# Nanobody design against a bacterial YdhG-like domain-containing protein

Target: MPRPTTIAEYLQAAPREGQPHLRRLYALLKRVAPNAQEAIKWGNPFFVEPRFVFAFSAHKAHVNFVPSAASLAAFGEELKSYRTTQNMLQLPYDQPLPEDLIRRIAEHCVQTVSEREDAGFW

Starting nanobody, numbered sequentially: EVQLVESGGGLVQPGGSLRLSCVGSGRSLALLLLGWYRQAPGQEPEFLARINIFDQTDYADSVKGRFTISRDLAKSTVYLQMDYLKPEDTAVYYCNARDALGIIDAWGQGTQVTVSS

A model of the two together, with the target as the first chain:
């Protein structure tokens, strides 16, 4: 298969066991950021408006959700029961997707991006 | 902006190891594509390794299996572990940071690595 150039193509190429989580995550993020541009950057889905809003990557057994650093920190207490890496929330395919938490984090990303005054990507 | 400073270069015998460090300042490295390149005298710059914001890595064939890129965001540092060094690895090594839109494209000043008997 050719490398994906759209998020739809990316989801089609993702591990089968992850596709329900990934499709649900994508639908939720589109609802939160309906005007964001979708792109594949460094092989993975990005939402930008025009700055980075959030991104995600599909792995064999989980999806990594990448919010802004400020948004990840803002939800630190609620994230204690989840696996996080240095900048990512890990969401295993064999656990229910925490849609309300992800929605609130994603909304925070959109709110904080629109409030920034500098010209930086982030 | 982001400023990058490489360190850890030096003289090493063939078969030896070195660990290069690149410390970033001015901006977090968390959402940047981070990479290592090298240039020997009279040659074109050569891509070696990169690590993206998802910790996915990519390596040039010439160093695959011998070099490892990693990052430690708490220390604002990207590393290049170089094992089984060969004389042909002799070069100035540069780290690079880019954002997804191409607005940031920062380079360090480089660190010399010399592999010699």
């Amino acid at each position: 298969m050719p490398r994906p150039t759209t998020i739809a193509e990316y989801l089609q190429a993702a591990p089968r066991e992850g596709q329900p989580h990934l499709r649900r995550l994508y639908a939720l993020l589109k609802r939160v950021a309906p005007n964001a541009q979708e792109a594949i950057k460094w092989g993975n889905p990005f939402f930008v408006e025009p700055r980075f809003v959030f991104a995600f990557s599909a792995h064999k057994a989980h999806v990594n959700f990448v919010p802004s650093a400020a948004s990840l920190a803002a939800f630190g207490e609620e994230l204690k029961s989840y696996r996080t890496t240095q900048n990512m929330l890990q969401l295993p395919y064999d656990q229910p997707l925490p849609e309300d938490l992800i929605r609130r984090i994603a909304e925070h990303c959109v709110q904080t991006v629109s409030e920034r005054e500098d010209a930086g990507f982030w | 902006e982001v400023q990058l400073v490489e360190s850890g270069g030096g003289l090493v015998q063939p078969g030896g190891s070195l660990r290069l460090s690149c410390v970033g300042s001015g901006r977090s490295l968390a959402l940047l594509l981070l990479g290592w390149y090298r240039q020997a005298p009279g040659q074109e710059p050569e891509f070696l390794a990169r690590i993206n914001i998802f910790d996915q890595t990519d390596y040039a064939d010439s160093v695959k299996g011998r070099f490892t890129i990693s990052r430690d965001l708490a220390k604002s540092t990207v590393y290049l572990q170089m094992d089984y060094l060969k004389p042909e690895d002799t070069a100035v090594y540069y780290c690079n940071a880019r954002d997804a839109l191409g607005i940031i494209d920062a380079w360090g000043q480089g660190t010399q690595v010399t592999v010699s008997s």

All structures and binding changes here are computed predictions, not measurements.

## Trial 1

Asp99Glu lengthens a binder CDR3 residue that grazes target Trp42, Phe121 and Trp122. Computationally, the variant binds far less favorably than the baseline, the starting design. No reliable pose emerges, and such light contacts do not explain the loss.

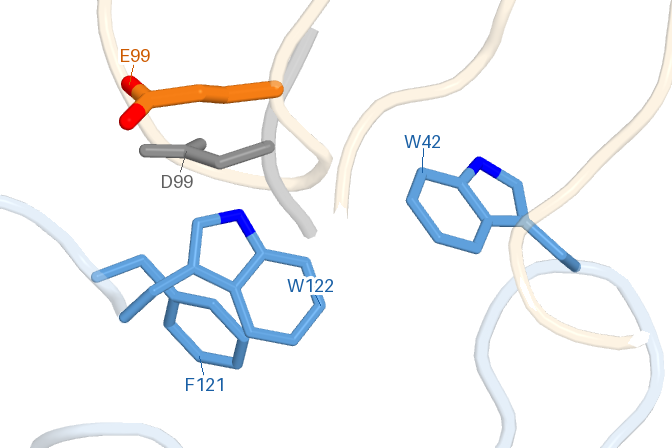
Asp99Glu beside target Trp42, Phe121 and Trp122, with the old side chain gray, the new one orange and target residues blue. Here and below, any dashes link polar atoms that lie close in one sampled model; a bond that most other predictions lack is treated as absent in the text.

## Trial 2

The swaps are Phe54Ser/Ala100Val. In CDR2, Phe54 lies against target Asn44, Phe46, Ala55, Phe56, Ser57, Val66 and Met88. Ala100, in CDR3, touches target Lys41, Trp42 and Phe121, and its backbone hydrogen-bonds to Lys41. Predicted recognition is far poorer, with no dependable pose. Serine probably cannot fill the ring's place, though valine may share the blame.

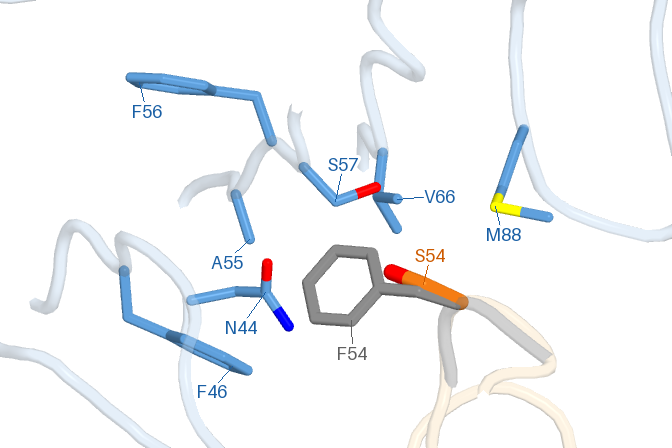
Phe54Ser laid onto the earlier pose, with target Phe46, Phe56, Val66 and Met88.

## Trial 3

Leu32Phe/Leu101Glu alters a CDR1 leucine brushing target Trp42 and Trp122, and a CDR3 leucine resting on target Phe121. Modelled binding is judged worse than the baseline's. Glu101 keeps the Phe121 contact and forms a salt bridge with target Lys41, while Phe32 only skims Trp42. The ion pair may not repay the cost of placing charge beside an aromatic ring, but neither swap is isolated.

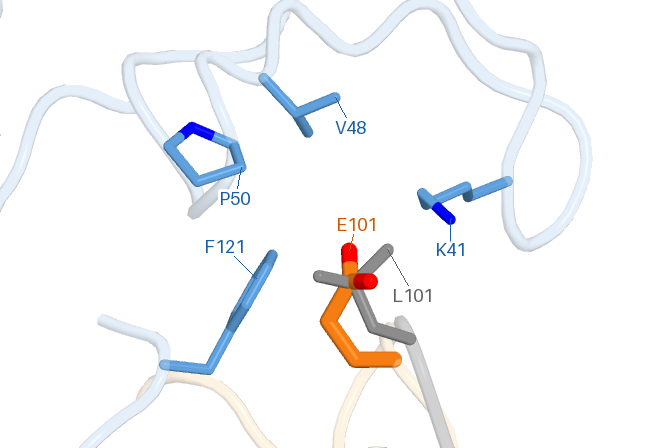
Leu101Glu near target Lys41 and Phe121.

## Trial 4

Leu31Phe/Asp99Val replaces CDR1's Leu31, which sits against target Phe52 and Trp122, along with the lightly engaged Asp99. Against the baseline, the variant loses heavily on predicted affinity. It cannot be placed reliably, so crowding at 31 and loss of the aspartate both remain possible causes.

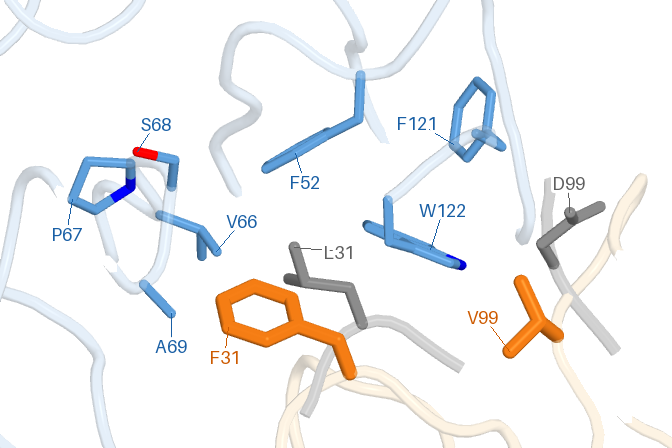
Leu31Phe/Asp99Val with target Phe52, Phe121 and Trp122.

## Trial 5

Ala100Arg puts a long, positive side chain where alanine meets target Lys41, Trp42 and Phe121. Computationally, this binder fares far worse than the baseline and has no trustworthy pose. Arginine's charge plausibly suits neither the nearby lysine nor the hydrophobic rings.

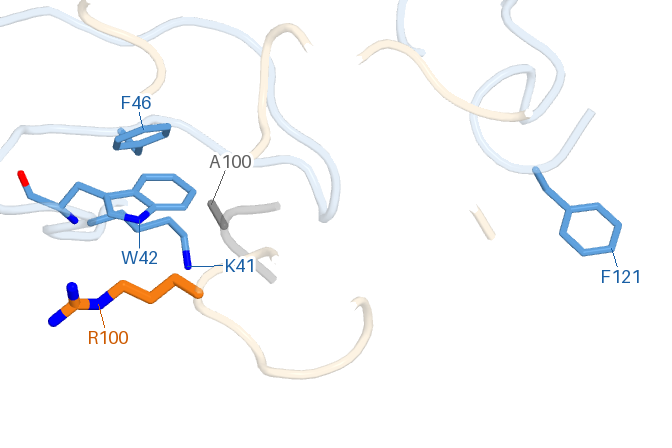
Ala100Arg among target Lys41, Trp42, Phe46 and Phe121.

## Trial 6

Ala30Ser/Leu33Gln makes two CDR1 residues polar. Ala30 just reaches target Asn87, and Leu33 leans on target Trp42. Predicted recognition is better, and this variant becomes the baseline. Gln33 keeps the packing and adds a hydrogen bond to Trp42, while Ser30 brushes target Ala69 and Asn87. The new bond is a plausible reason, although the pair shares the credit.

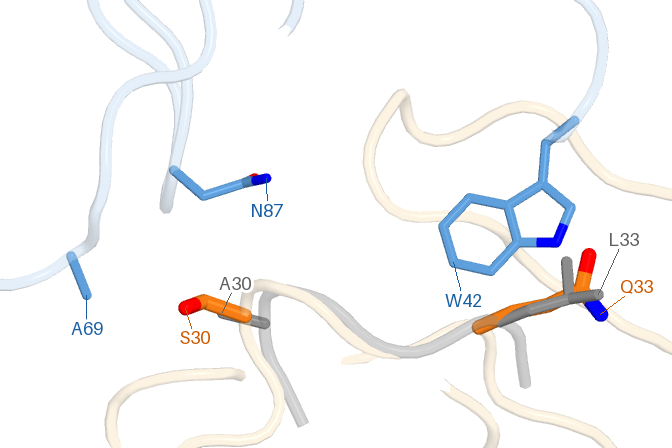
Ala30Ser/Leu33Gln with target Trp42, Ala69 and Asn87.

## Trial 7

Leu32Phe now comes alone, at a residue that only grazes target Trp42. Modelled binding is judged about equivalent, so the baseline stays. Phe32 settles against target Trp122, and binder Asp99 against target Phe121, but these contacts apparently add little.

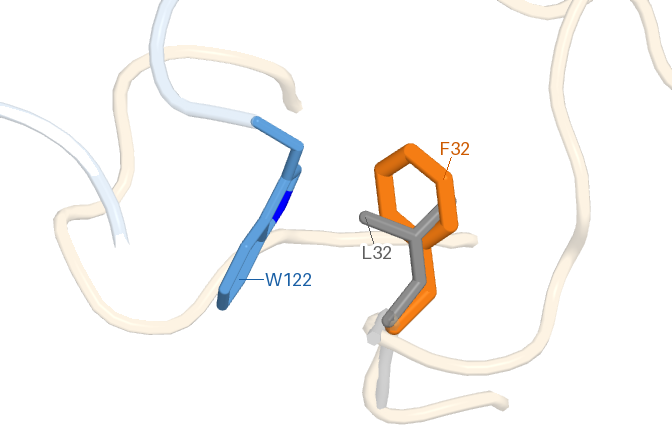
Leu32Phe beside target Trp122.

## Trial 8

In Leu31Ile/Asp99Gly, the outgoing leucine rests on target Phe52 and the aspartate skims target Trp42. The variant loses to the baseline on predicted affinity. Ile31 keeps Phe52 and adds target Trp122, while Gly99 brushes both tryptophans. The contacts do not explain the decline; glycine may loosen CDR3.

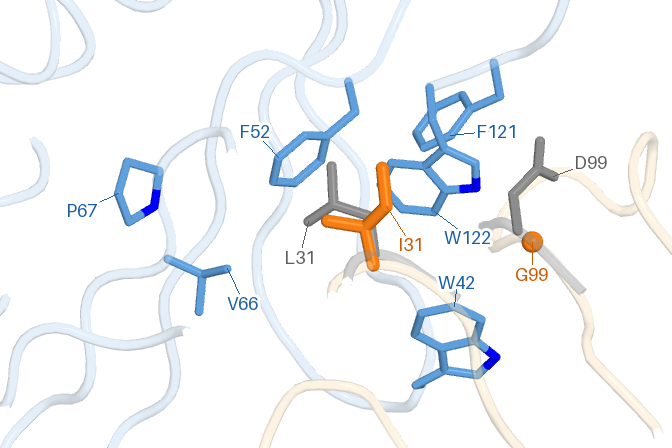
Leu31Ile/Asp99Gly with target Trp42, Phe52 and Trp122.

## Trial 9

Gly26Ala adds a methyl group at a CDR1 position with no persistent target contact. Computationally, it binds comparably to the baseline, which is retained. Ala26 also stays off the target, which probably explains the indifference.

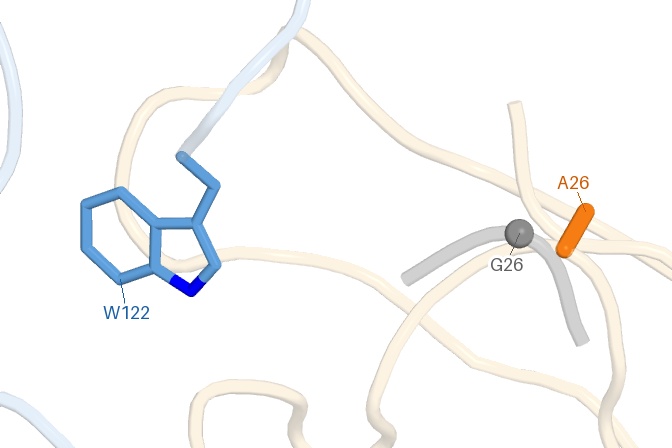
Gly26Ala, drawn with target Trp122.

## Trial 10

Arg27Tyr/Gln33Tyr brings two rings into CDR1. Arg27 lies on target Phe121, and Gln33 both packs against and hydrogen-bonds to target Trp42. Predicted recognition is far poorer, without a credible pose. Tyrosine may be too bulky at 33, where leucine and glutamine both fit, but losing Arg27 could matter too.

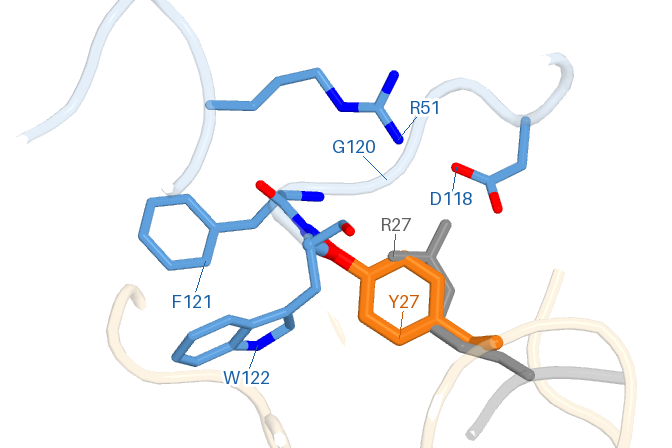
Arg27Tyr near target Arg51, Asp118, Phe121 and Trp122.

## Trial 11

Leu31Gln makes the binder's contact with target Phe52 polar. Modelled binding is judged far worse. Gln31 leaves Phe52 for target Trp122, which binder Ile53 also picks up. In CDR2, Asn52, Ile53 and Phe54 lose target Trp42, Phe46 and Met88, respectively. Leucine's hydrophobic fit against Phe52 seems to help seat the neighboring loop as well.

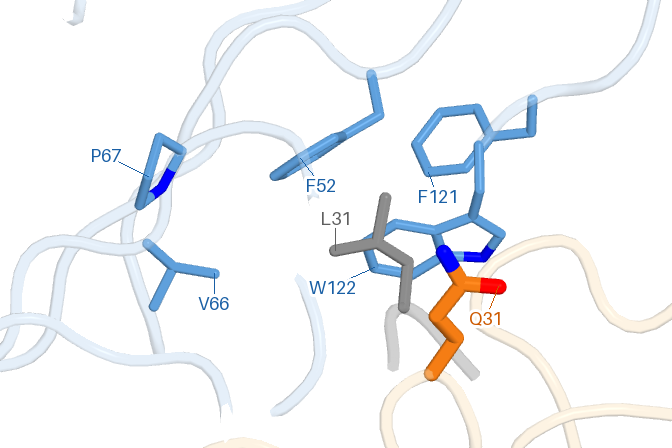
Leu31Gln with target Phe52 and Trp122.

## Trial 12

Ala100Asp introduces a negative charge where alanine now touches target Lys41, Trp42 and Phe46. The variant falls far behind the baseline on predicted affinity and finds no convincing pose. Since arginine also fares badly, this largely aromatic site seems to resist either charge, despite the lysine.

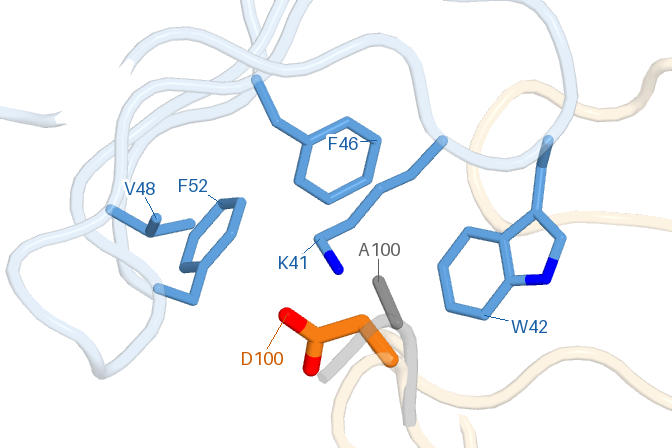
Ala100Asp among target Lys41, Trp42, Phe46 and Phe52.

## Trial 13

Gln56Glu/Ala100Pro changes that same alanine and a CDR2 glutamine hydrogen-bonded to target Asn44. Computationally, binding is comparable, and the baseline stands. Glu56 hydrogen-bonds to target Ser57, His59 and Asn64, while Pro100 trades target Phe46 for Trp122. Binder Asp55 and Asp72 gain bonds to target Thr85 and Gln86, but CDR2 loses packing on target Trp42 and Met88. Gains and losses may cancel.

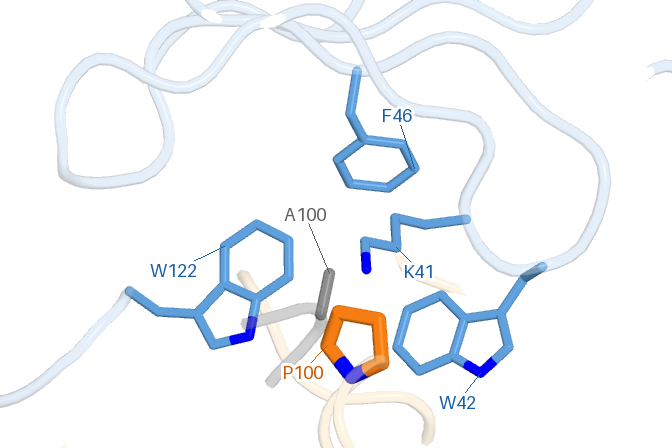
Ala100Pro with target Lys41, Trp42, Phe46 and Trp122.

## Trial 14

Leu32Phe/Ala100Tyr enlarges the leucine grazing target Trp42 and the alanine beside target Lys41, Trp42 and Phe46. Predicted recognition is better, and both swaps enter the baseline. Tyr100 lies against target Trp42, Phe46, Val48 and Phe52 and hydrogen-bonds to the Phe52 backbone. Binder Ile103 gains target Trp122, while binder Phe54 loses target Met88. Phe32 hardly engages and was neutral alone, so the gain probably comes from tyrosine, whose uncharged ring suits this aromatic hollow.

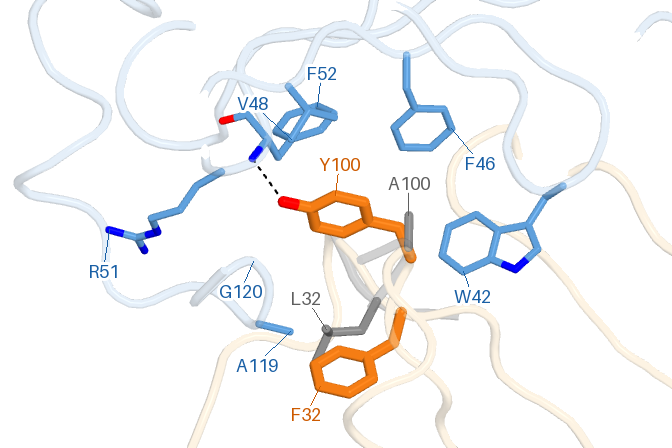
Leu32Phe/Ala100Tyr with target Trp42, Phe46, Val48 and Phe52.

## Trial 15

Gln56Tyr/Leu101Ile replaces the glutamine bonded to target Asn44 and a leucine now resting on target Trp122. Modelled binding is judged far worse than the baseline's. Tyr56 lies on target His59 without a hydrogen bond, Ile101 touches target Phe121 and Trp122, and binder Asn52 loses target Trp42. Giving up polar bonding at 56 is a likely cost, though isoleucine may contribute.

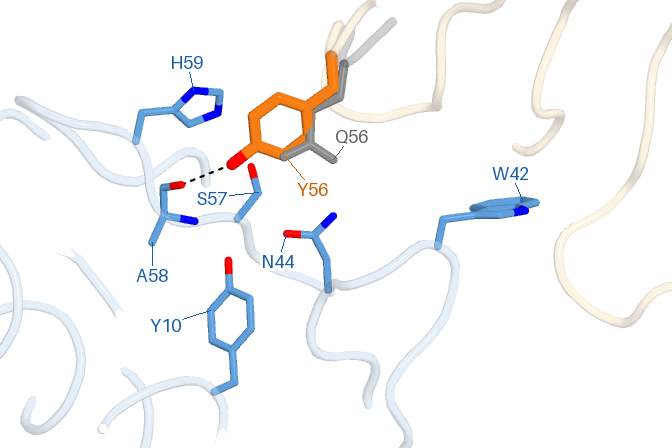
Gln56Tyr near target Asn44, Ser57 and His59.

## Trial 16

Asn52Glu/Ile104Leu alters a CDR2 asparagine against target Trp42 and a CDR3 isoleucine with no lasting target contact. The variant loses heavily on predicted affinity, and its pose is uncertain. A longer, charged side chain beside the tryptophan is the likelier cause, though Leu104 could disturb its own loop.

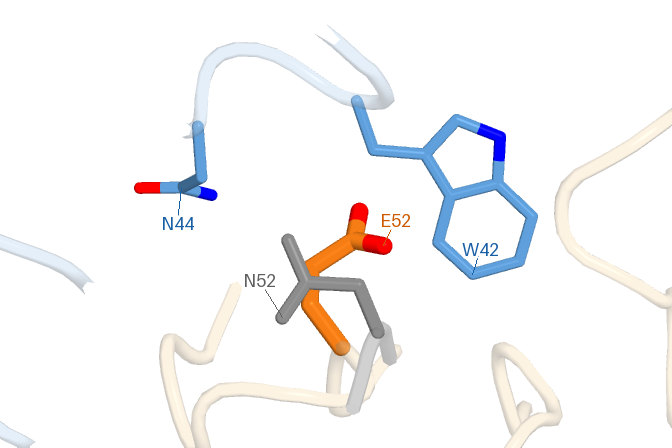
Asn52Glu beside target Trp42 and Asn44.

## Trial 17

Tyr100Asn/Ile103Met removes the ring lodged among target Trp42, Phe46, Val48 and Phe52, and changes the isoleucine on target Trp122. Computationally, binding is far less favorable than the baseline's, with no reliable pose. Asparagine probably brings polarity to the hollow without filling it; methionine's part is unresolved.

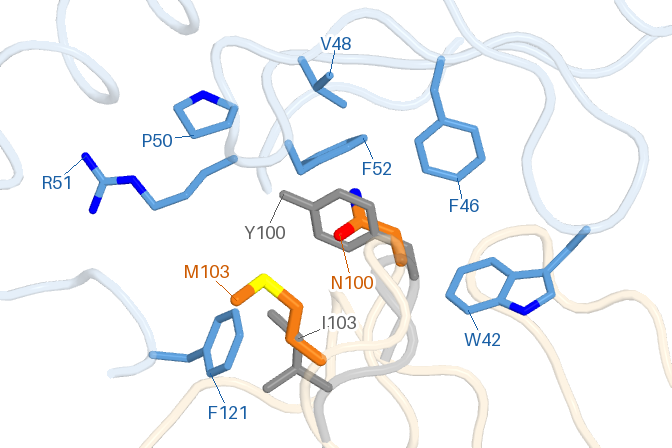
Tyr100Asn/Ile103Met with target Trp42, Phe46, Phe52 and Phe121.

## Trial 18

Gln56Glu, by itself, turns the amide bonded to target Asn44 into a carboxylate. Predicted recognition is better, and the swap is kept. Glu56 hydrogen-bonds to target Ser57, His59 and Asn64 and rests on His59. Elsewhere, binder Ser30 gains a backbone bond to target Asn87, and CDR2 packing shifts toward target Phe52 and Asn64, away from Trp42, Phe46 and Met88. The carboxylate likely suits this cluster of hydrogen-bond donors. Its earlier tie suggests that Pro100 masked the benefit, or that it depends on the newer baseline.

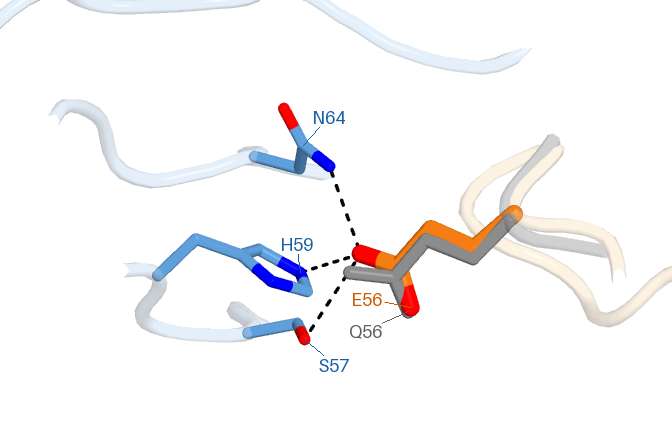
Gln56Glu with target Ser57, His59 and Asn64, the old binder laid onto the new pose.

## The resulting design

The best design carries Ala30Ser/Leu32Phe/Leu33Gln/Gln56Glu/Ala100Tyr. It is predicted to bind far better than the start, with a confidently modelled interface.

Final sequence: EVQLVESGGGLVQPGGSLRLSCVGSGRSLSLFQLGWYRQAPGQEPEFLARINIFDETDYADSVKGRFTISRDLAKSTVYLQMDYLKPEDTAVYYCNARDYLGIIDAWGQGTQVTVSS

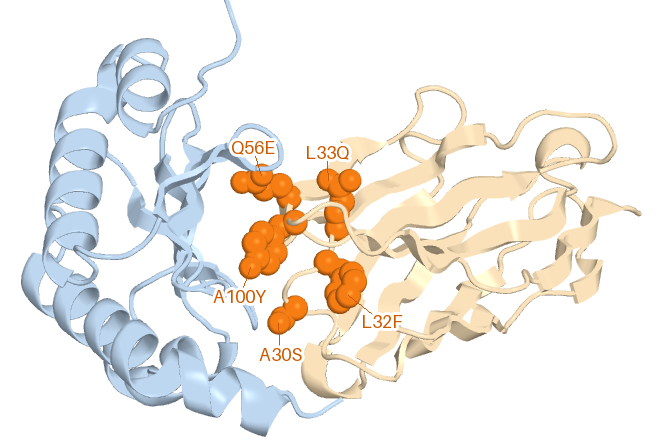
The final complex, target pale blue and binder pale orange, with side chains that differ from the start as orange spheres.

## What the target wants

The predictions favor hydrophobic packing on the target's aromatic residues, bordered by hydrogen bonds. Binder Tyr100 fills the site formed by target Lys41, Trp42, Phe46 and Phe52 and bonds to the backbone there. Binder Leu31 covers target Phe52, and Ile53 meets Trp42, Phe46 and Phe52. Binder Phe54 lies across the target strands at Ala55, Phe56 and Val66, where a large hydrophobic side chain appears preferable.

At the polar border, the predictions favor glutamate at binder position 56, facing target Ser57, His59 and Asn64. Binder Ser30, Ile53, Asp55, Asp72 and Leu73 hydrogen-bond along the target loop from Thr85 to Asn87, several through their backbones. Ser30 and Gln33 are favored as a pair, although Gln33 ends with only packing on target Trp42. Positions 26 and 32 tolerate the swaps tried.

The predictions disfavor either charge at binder position 100, glutamine at 31 and glutamate at 99; every variant lacking Leu31 or Asp99 fares worse. Evidence against Ser54, Asn100, Glu52, Glu101 and tyrosine at 27, 33 or 56 is weaker, because each comes with a second swap.